Interviewer: The target is antibiotic biosynthesis monooxygenase from an Acidimicrobiaceae bacterium, with the sequence: MQLIYFETVRDSHDNDDLHATAVADMRVLAEETDGFVQWRDRDEGLTYWGVVIFENEEAAVRWSTHPDHARIHNLAEGGLYASIRTIAFDSVRDKSYRDGA

The starting antibody Fv, numbered sequentially along each chain, is: VH: EVQLQESGPSLVKPSQTLSLTCSVTGDHIDRFQWSWIRKFPGNKLEYMGYIQDDGTTIYHPSLKSRISITRDTSKNQYYLQLNSVTTEDTATYYCARNPLRYWGQGTSVTVSS VL: DIVLTQSPATLSVTPGDSVSLSCRASQSVQFMTHWYQQKSHESPRLLIKYADMLMSGIPSRFSGSGSGTDFTLSINSVETEDFGMYFCQQKTSGAYTFGGGTKLEIK

Predicted structure:
């Protein structure tokens, strides 16, 4: 599996709605990508962060190189975000436990 | 392939609650965003609102006091409730998945005494 | 609320004509606009996303342009199947608003 950590920082609350729309569009695009596994995120005011998991690097690359992904990223060039950070991780172990199943 | 189908009454009396169901196949409604849109006589479209994958909802401000969008993930269905309807709520109602690429066929609702 | 004003309200043309449909926003929506076609007795169909990105399966005679407040849908050499309603939509805030529509009809 490949996990992508992402973080955005904004300077003010002036664009909360546009930020929410950008995130929603990115999430829908990820959910439409073959090999999508999970999206988890957290809004901490002007800092937003999350993780998206794909089955493999090829799926993650299909998402990150999609024309829609690039288009939504253009909002950063319009001043929506003060900073953006992403880190890609490969899984080395995958273990789960389900009690009561 | 995603398919959406609206169902519900075609006639509702003023002051009553309009209740519609959207049945979804080809996707799970615990993913994406699921919308209600209506088209008035005269070909005007209004985006009513949507329910997100975590169950939270966003509504058009003019409808906020009387709209409710809910879901049942076990049935793969989501619902519209519109309270206190008037004749101005007469429209064709559509369910759709965001981005609004996948639409139901629409269901015609008349509000009349 | 962001208001989208579409003009003209009705556009009468002969097949083979090239046309442009206007959508103007009351404040900047950057490029966060979509265009839809709706024919009689059909559901709306997404044509263009993000102002200028043509959806897969839509004929190349359709194109979109604009940013900020002024947006245009162009149809190069209108075909008989293109007659119907055209709506723009903004996605920058709240519940996503639609324009009032343009009816494209045969002259």
């Amino acid at each position: 599996m490949q996990l992508i950590y992402f973080e955005t920082v904004r300077d003010s609350h002036d664009n909360d709605d546009l930020h929410a729309t950008a995130v929603a569009d990115m999430r829908v695009l990820a959910e439409e990508t073959d090999g999508f596994v999970q999206w988890r995120d957290r809004d901490e005011g002007l800092t937003y962060w999350g993780v998206v998991i794909f089955e493999n690097e090829e799926a993650a690359v299909r998402w990150s190189t999609h024309p829609d992904h690039a288009r939504i990223h253009n909002l950063a060039e319009g001043g929506l975000y003060a900073s953006i950070r992403t880190i890609a991780f490969d899984s080395v172990r995958d273990k789960s436990y389900r009690d009561g199943a | 392939e995603v398919q959406l189908q609206e169902s519900g009454p075609s006639l509702v009396k003023p002051s009553q609650t309009l209740s519609l169901t959207c049945s979804v196949t080809g996707d799970h409604i615990d993913r994406f965003q699921w919308s209600w849109i209506r088209k008035f006589p005269g070909n005007k479209l209004e985006y009513m609102g949507y329910i997100q994958d975590d169950g939270t909802t966003i509504y058009h401000p003019s409808l906020k006091s009387r709209i409710s969008i809910t879901r049942d993930t076990s049935k793969n269905q989501y619902y519209l409730q519109l309270n206190s309807v008037t004749t101005e709520d007469t429209a064709t109602y559509y369910c759709a998945r965001n981005p609004l690429r996948y639409w139901g066929q629409g269901t015609s609702v008349t509000v009349s005494s | 609320d962001i208001v989208l004003t579409q003009s003209p309200a009705t556009l009468s043309v002969t097949p083979g004509d090239s046309v442009s449909l206007s959508c103007r926003a009351s404040q900047s929506v950057q490029f966060m606009t979509h265009w839809y076609q709706q024919k009689s007795h059909e559901s709306p169909r997404l044509l263009i996303k993000y102002a200028d990105m043509l959806m897969s399966g839509i004929p190349s005679r359709f194109s979109g342009s604009g940013s900020g407040t002024d947006f245009t849908l162009s149809i190069n050499s209108v075909e008989t199947e293109d007659f119907g309603m055209y709506f723009c939509q903004q996605k920058t805030s709240g519940a996503y608003t639609f324009g009032g529509g343009t009816k494209l009809e045969i002259k």

Designer: All structures and binding effects here are computed predictions, not laboratory measurements.

Interviewer: What happens in the first trial, VH R97K + VL Y96K?

Designer: VH R97, in CDR-H3, packs against target E32 and forms a salt bridge with it, while VL Y96, in CDR-L3, grazes target T21. Predicted affinity is far lower, with no reliable pose. Lysine may not reproduce arginine's broad grip on the glutamate, but either mutation could be responsible.

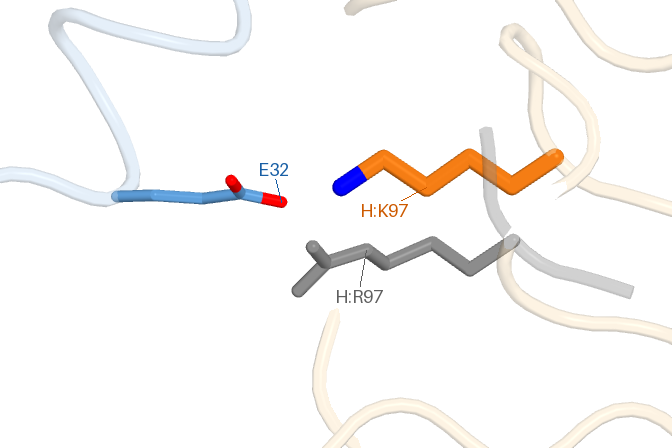
VH R97K beside target E32, with the old side chain gray, the new one orange and the target blue. These views use one predicted model apiece and draw its polar contacts as dashes; the description keeps to bonds found in a majority of the models.

Interviewer: And VH R31K + F32N, in CDR-H1?

Designer: VH R31 rests on target F36 and hydrogen-bonds to the backbone of target V37. VH F32 lies against target E31 and E32, with a backbone hydrogen bond to E31. The modelled interaction gets much weaker, and the binding position becomes uncertain. Losing both flat groups, guanidinium and ring, plausibly costs packing. The starting design remains the running best.

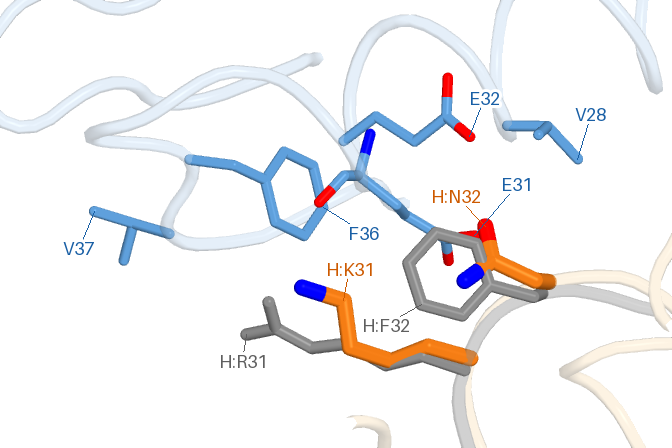
VH R31K + F32N, laid onto the earlier pose, near target V28, E31, E32, F36 and V37.

Interviewer: What about VH Q52D?

Designer: VH Q52, in CDR-H2, has no lasting contact with the target. With aspartate, predicted affinity is higher, and this becomes the running best. VH D52 forms a salt bridge with target R27, and VH R31 picks up packing against target E31. The gain probably comes from giving an idle position a charge that complements the nearby arginine.

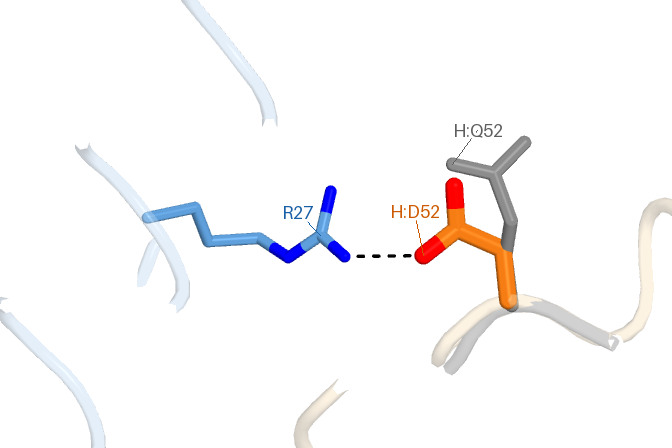
VH Q52D beside target R27.

Interviewer: How does VH R97N + VL K49Y fare?

Designer: VH R97 pairs with target E32, and VL K49, a framework residue, packs and forms a salt bridge with target D68. The modelled interaction gets far weaker, with no trustworthy pose. Both acids lose a positive partner, a likely cause, though their shares cannot be separated.

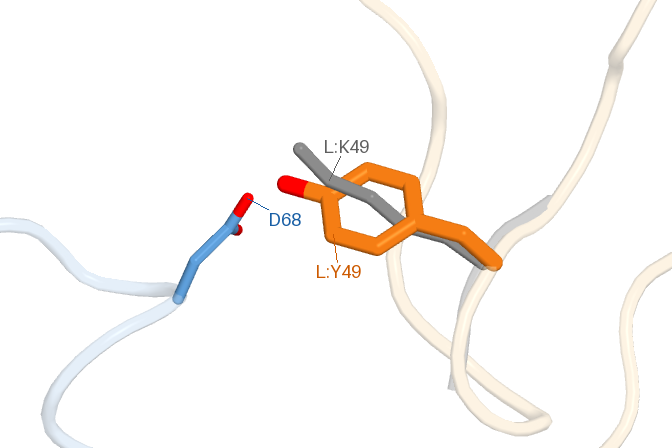
VL K49Y, laid onto the earlier pose, near target D68.

Interviewer: What does VH D53N + N98S do?

Designer: VH D53, in CDR-H2, packs and forms a salt bridge with target R27, but sits near the like-charged target E31. VH N98, in CDR-H3, only brushes target V28. The modelled interaction gets stronger, making this the running best. VH N53 still lies against R27, VH S98 packs against V28, and VH P99 gains contact with target E32. With VH D52 already pairing with R27, a neutral amide may relieve repulsion cheaply, although the smaller serine could matter too.

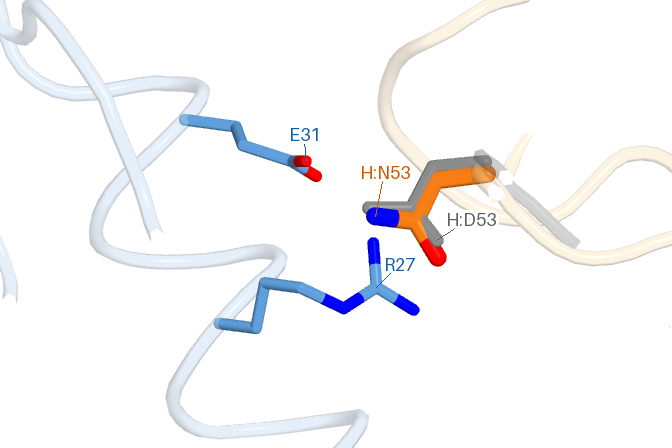
VH D53N between target R27 and E31.

Interviewer: What about VH R31F alone?

Designer: VH R31 now packs against target E31 and F36. Predicted affinity is lower, so the arginine stays. Phenylalanine touches the same residues, so packing partners do not explain the drop. Perhaps a positive charge suits the neighbouring glutamate better than a nonpolar ring does.

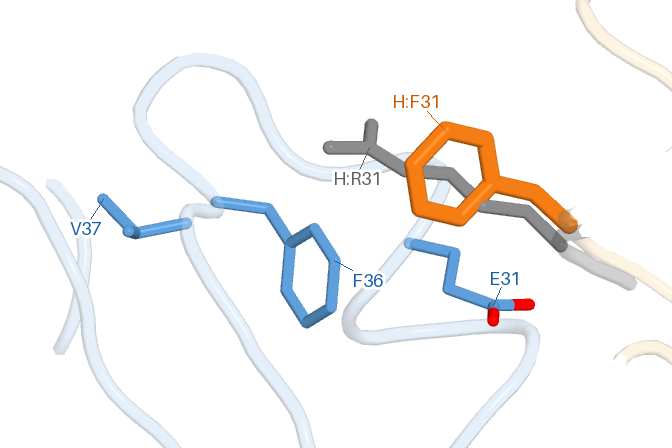
VH R31F near target E31, F36 and V37.

Interviewer: And VH Q33M + VL M32F?

Designer: VH Q33, in CDR-H1, lightly touches target A24, R27 and V28. VL M32, in CDR-L1, rests against target L75. Predicted affinity is much lower, and no dependable pose emerges. Both mutations offer nonpolar surface, but this pair cannot show which is poorly tolerated.

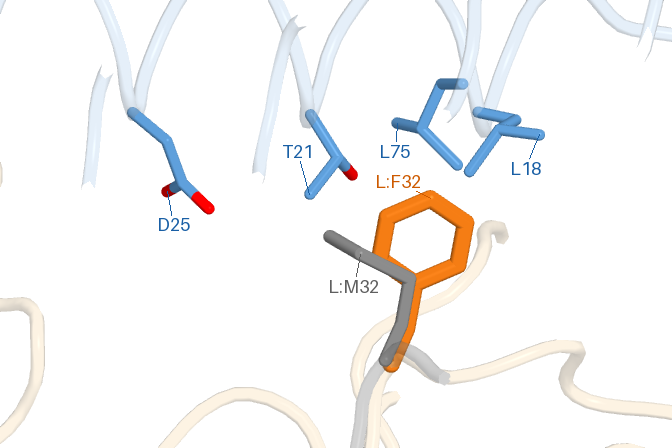
VL M32F, laid onto the earlier pose, near target L18, T21, D25 and L75.

Interviewer: What does VH Q33M do by itself?

Designer: It replaces the same glutamine at the edge of target A24, R27 and V28. The modelled interaction again gets far weaker, without a convincing pose. This mutation therefore suffices for a large drop in this design. The glutamine's faint contacts do not explain why, though its polar amide might help organise the loops.

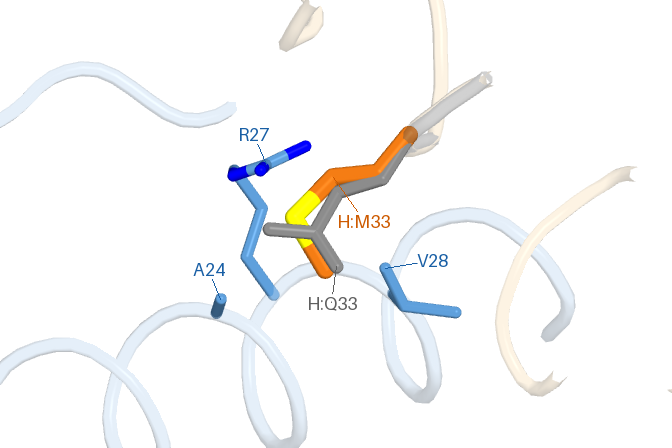
VH Q33M, laid onto the earlier pose, near target A24, R27 and V28.

Interviewer: How about VH F32L + R101L?

Designer: VH F32 lies against target E31 and E32, and VH R101, in CDR-H3, forms a salt bridge with E32 in the running best. Predicted affinity comes out lower. VH L32 keeps the backbone bond to E31 and packs against it and target V28, but leaves E32. VH L101 makes no stable contact, and VH S98 loses V28. New contacts from VL Q30 to target L18 and L75 apparently cannot offset the looser hold on E32.

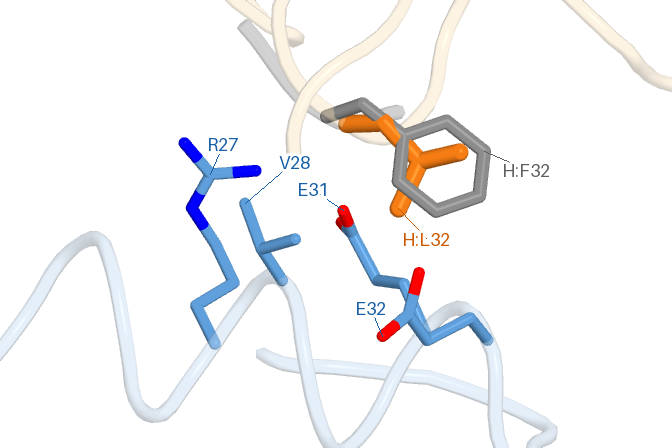
VH F32L near target R27, V28, E31 and E32.

Interviewer: And VH F32W + R101V at those positions?

Designer: The same ring against target E31 and E32 is replaced, along with the same salt bridge to E32. This time the modelled interaction gets much weaker. VH W32 keeps the backbone bond and covers target V28, E31 and E32, but VH V101 has no steady partner. VH R97 stops packing against E32, and VH S98 loses V28. The lost charge may be the common problem, with the bulky indole perhaps also displacing CDR-H3.

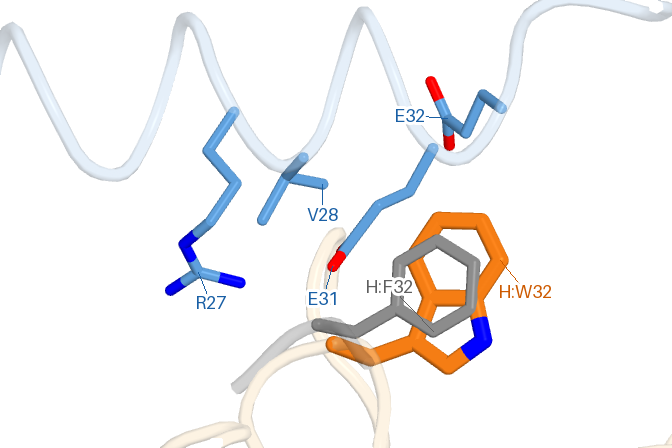
VH F32W near target R27, V28, E31 and E32.

Interviewer: What happens with VH N53M + VL Y50G?

Designer: VH N53 leans on target R27. VL Y50, in CDR-L2, hydrogen-bonds to target D25, packs against target D68, R71 and I72, and makes a backbone hydrogen bond with R71. Predicted affinity is far lower, and the complex has no well-defined pose. Removing such a well-connected ring is the likelier cause, but the methionine is not tested alone.

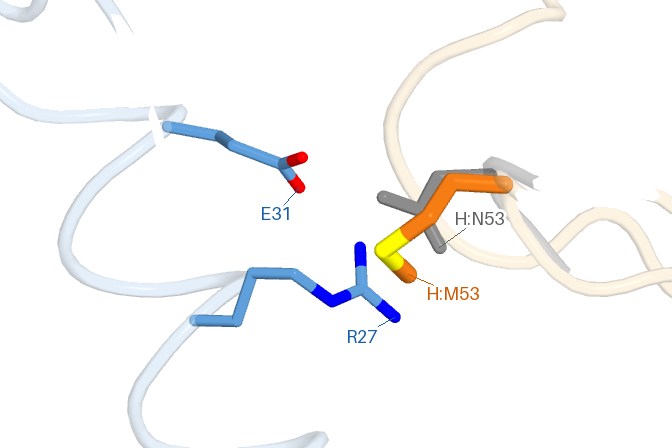
VH N53M, laid onto the earlier pose, near target R27 and E31.

Interviewer: What about VH R101K + VL D52T?

Designer: Both old residues form salt bridges, VH R101 with target E32 and VL D52, in CDR-L2, with target R71. The modelled interaction gets much weaker. VH K101 keeps the charge yet finds no steady partner, and VL T52 hardly reaches R71. VH S98 and P99 also lose their packing against target V28 and E32, respectively. The broken bridges probably explain the drop, and suggest that position 101 needs arginine's reach and shape as well as its charge.

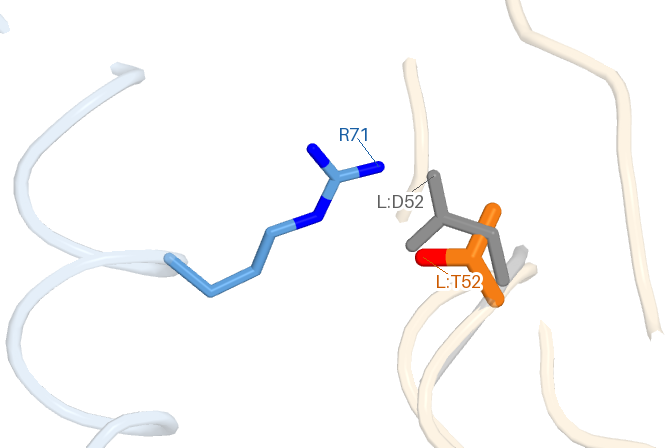
VL D52T beside target R71.

Interviewer: And VL K91R + T92F, in CDR-L3?

Designer: VL K91 forms a salt bridge with target D25, and VL T92 touches target L18. Predicted affinity is higher, and this becomes the running best. VL R91 keeps the bridge and adds packing against D25. VL F92 rests on L18 and makes a backbone hydrogen bond with target T21, while VL Y96 also gains a hydrogen bond to T21. The larger side chains seem to fit this helix more closely, though neither can take sole credit.

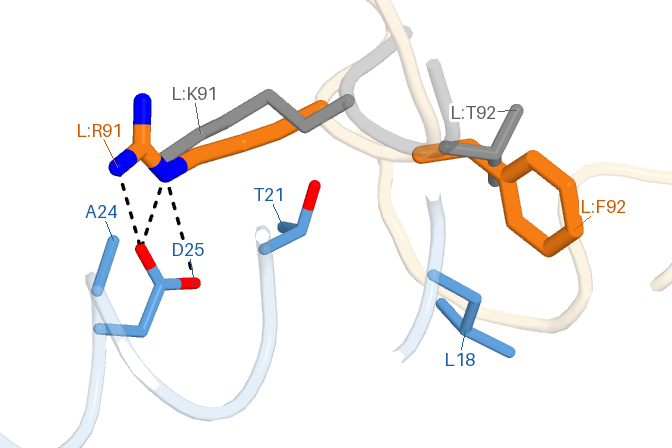
VL K91R + T92F near target L18, T21, A24 and D25.

Interviewer: How does VH Q33M behave in this design?

Designer: Here VH Q33 just skims target A24 and V28. The modelled interaction gets weaker, though less drastically than before, and the glutamine stays. VH M33 packs against both residues, and VH R31 hydrogen-bonds to the backbone of target V37. These added contacts do not account for the decline, which again hints at a role for the amide within the antibody.

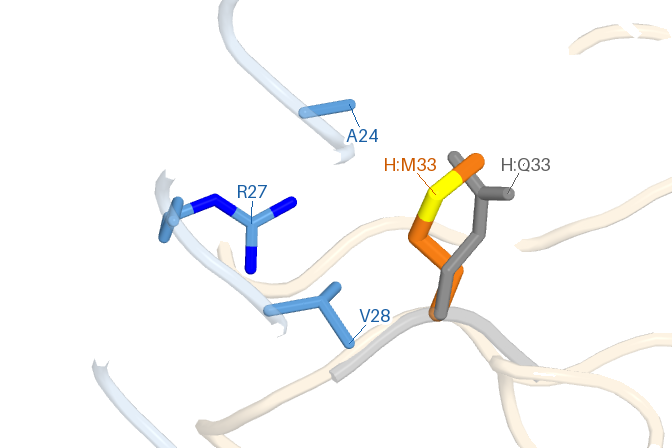
VH Q33M near target A24, R27 and V28.

Interviewer: What about VH R31I + VL M32F?

Designer: VH R31 packs against target E31 and F36, and VL M32 against target L75. Predicted affinity is much lower. VH I31 keeps E31 but loses F36. VL F32 spreads across target L18, T21 and L75, while VL F31 loses target N74 and VL Y96 loses its hydrogen bond to T21. The rigid ring may crowd its neighbours, and losing the arginine may add to the cost.

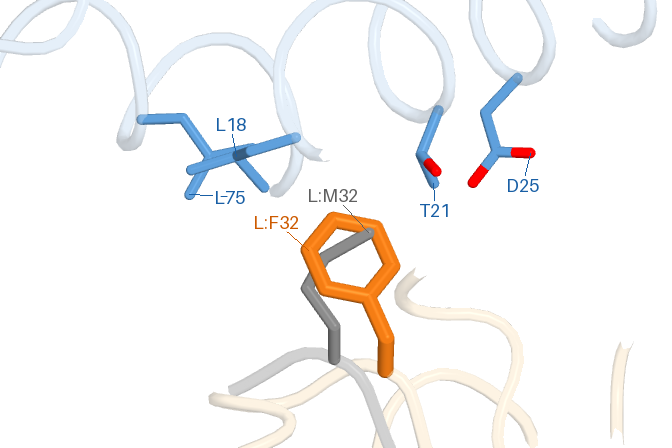
VL M32F near target L18, T21, D25 and L75.

Interviewer: Which design is best overall?

Designer: The one carrying VH Q52D + D53N + N98S and VL K91R + T92F. Its predicted affinity is far higher than the start's, and its interface is modelled with confidence. Its sequence is: VH: EVQLQESGPSLVKPSQTLSLTCSVTGDHIDRFQWSWIRKFPGNKLEYMGYIDNDGTTIYHPSLKSRISITRDTSKNQYYLQLNSVTTEDTATYYCARSPLRYWGQGTSVTVSS VL: DIVLTQSPATLSVTPGDSVSLSCRASQSVQFMTHWYQQKSHESPRLLIKYADMLMSGIPSRFSGSGSGTDFTLSINSVETEDFGMYFCQQRFSGAYTFGGGTKLEIK

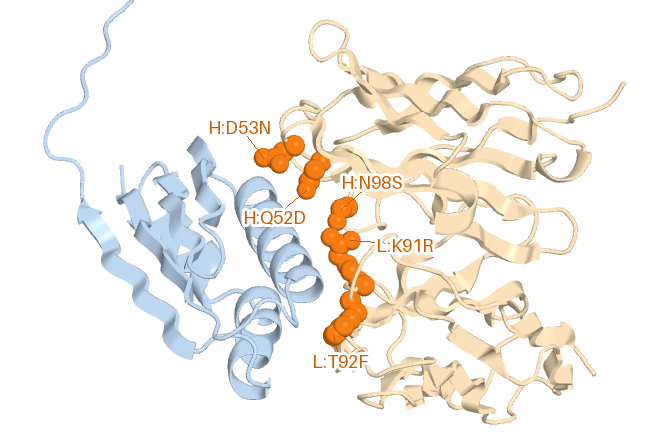
The final complex, with the target pale blue, the binder pale orange and side chains that differ from the start as orange spheres.

Interviewer: What does this target want from a binder?

Designer: The predictions favor matched charges along its helices: VH D52 for target R27, VL D52 for target R71, VL K49 for target D68, VL R91 for target D25, and VH R97 for target E32. They also favor keeping VH R101, although its bridge to E32 is not evident in the final model. Arginine suits VH 31, against target E31 and F36, and neutral asparagine suits VH 53, where it hydrogen-bonds to R27.

Aromatic rings supply much of the packing: VH F32 on target E31 and E32, VL Y50 on target D68, R71 and I72, VL F31 on target R71, N74 and L75, VL F92 on target L18, and VL Y96 on target T21. Flexible methionines at VL 32 and 53 lie against target L75 and P67, respectively.

The predictions argue against methionine at VH 33 and phenylalanine at VH 31. Less certainly, because the mutations come in pairs, they discourage swapping interface arginines for lysine, stripping salt bridges, removing VL Y50, and adding bulk at position 32 of either chain. Touching more of the target does not by itself raise predicted affinity.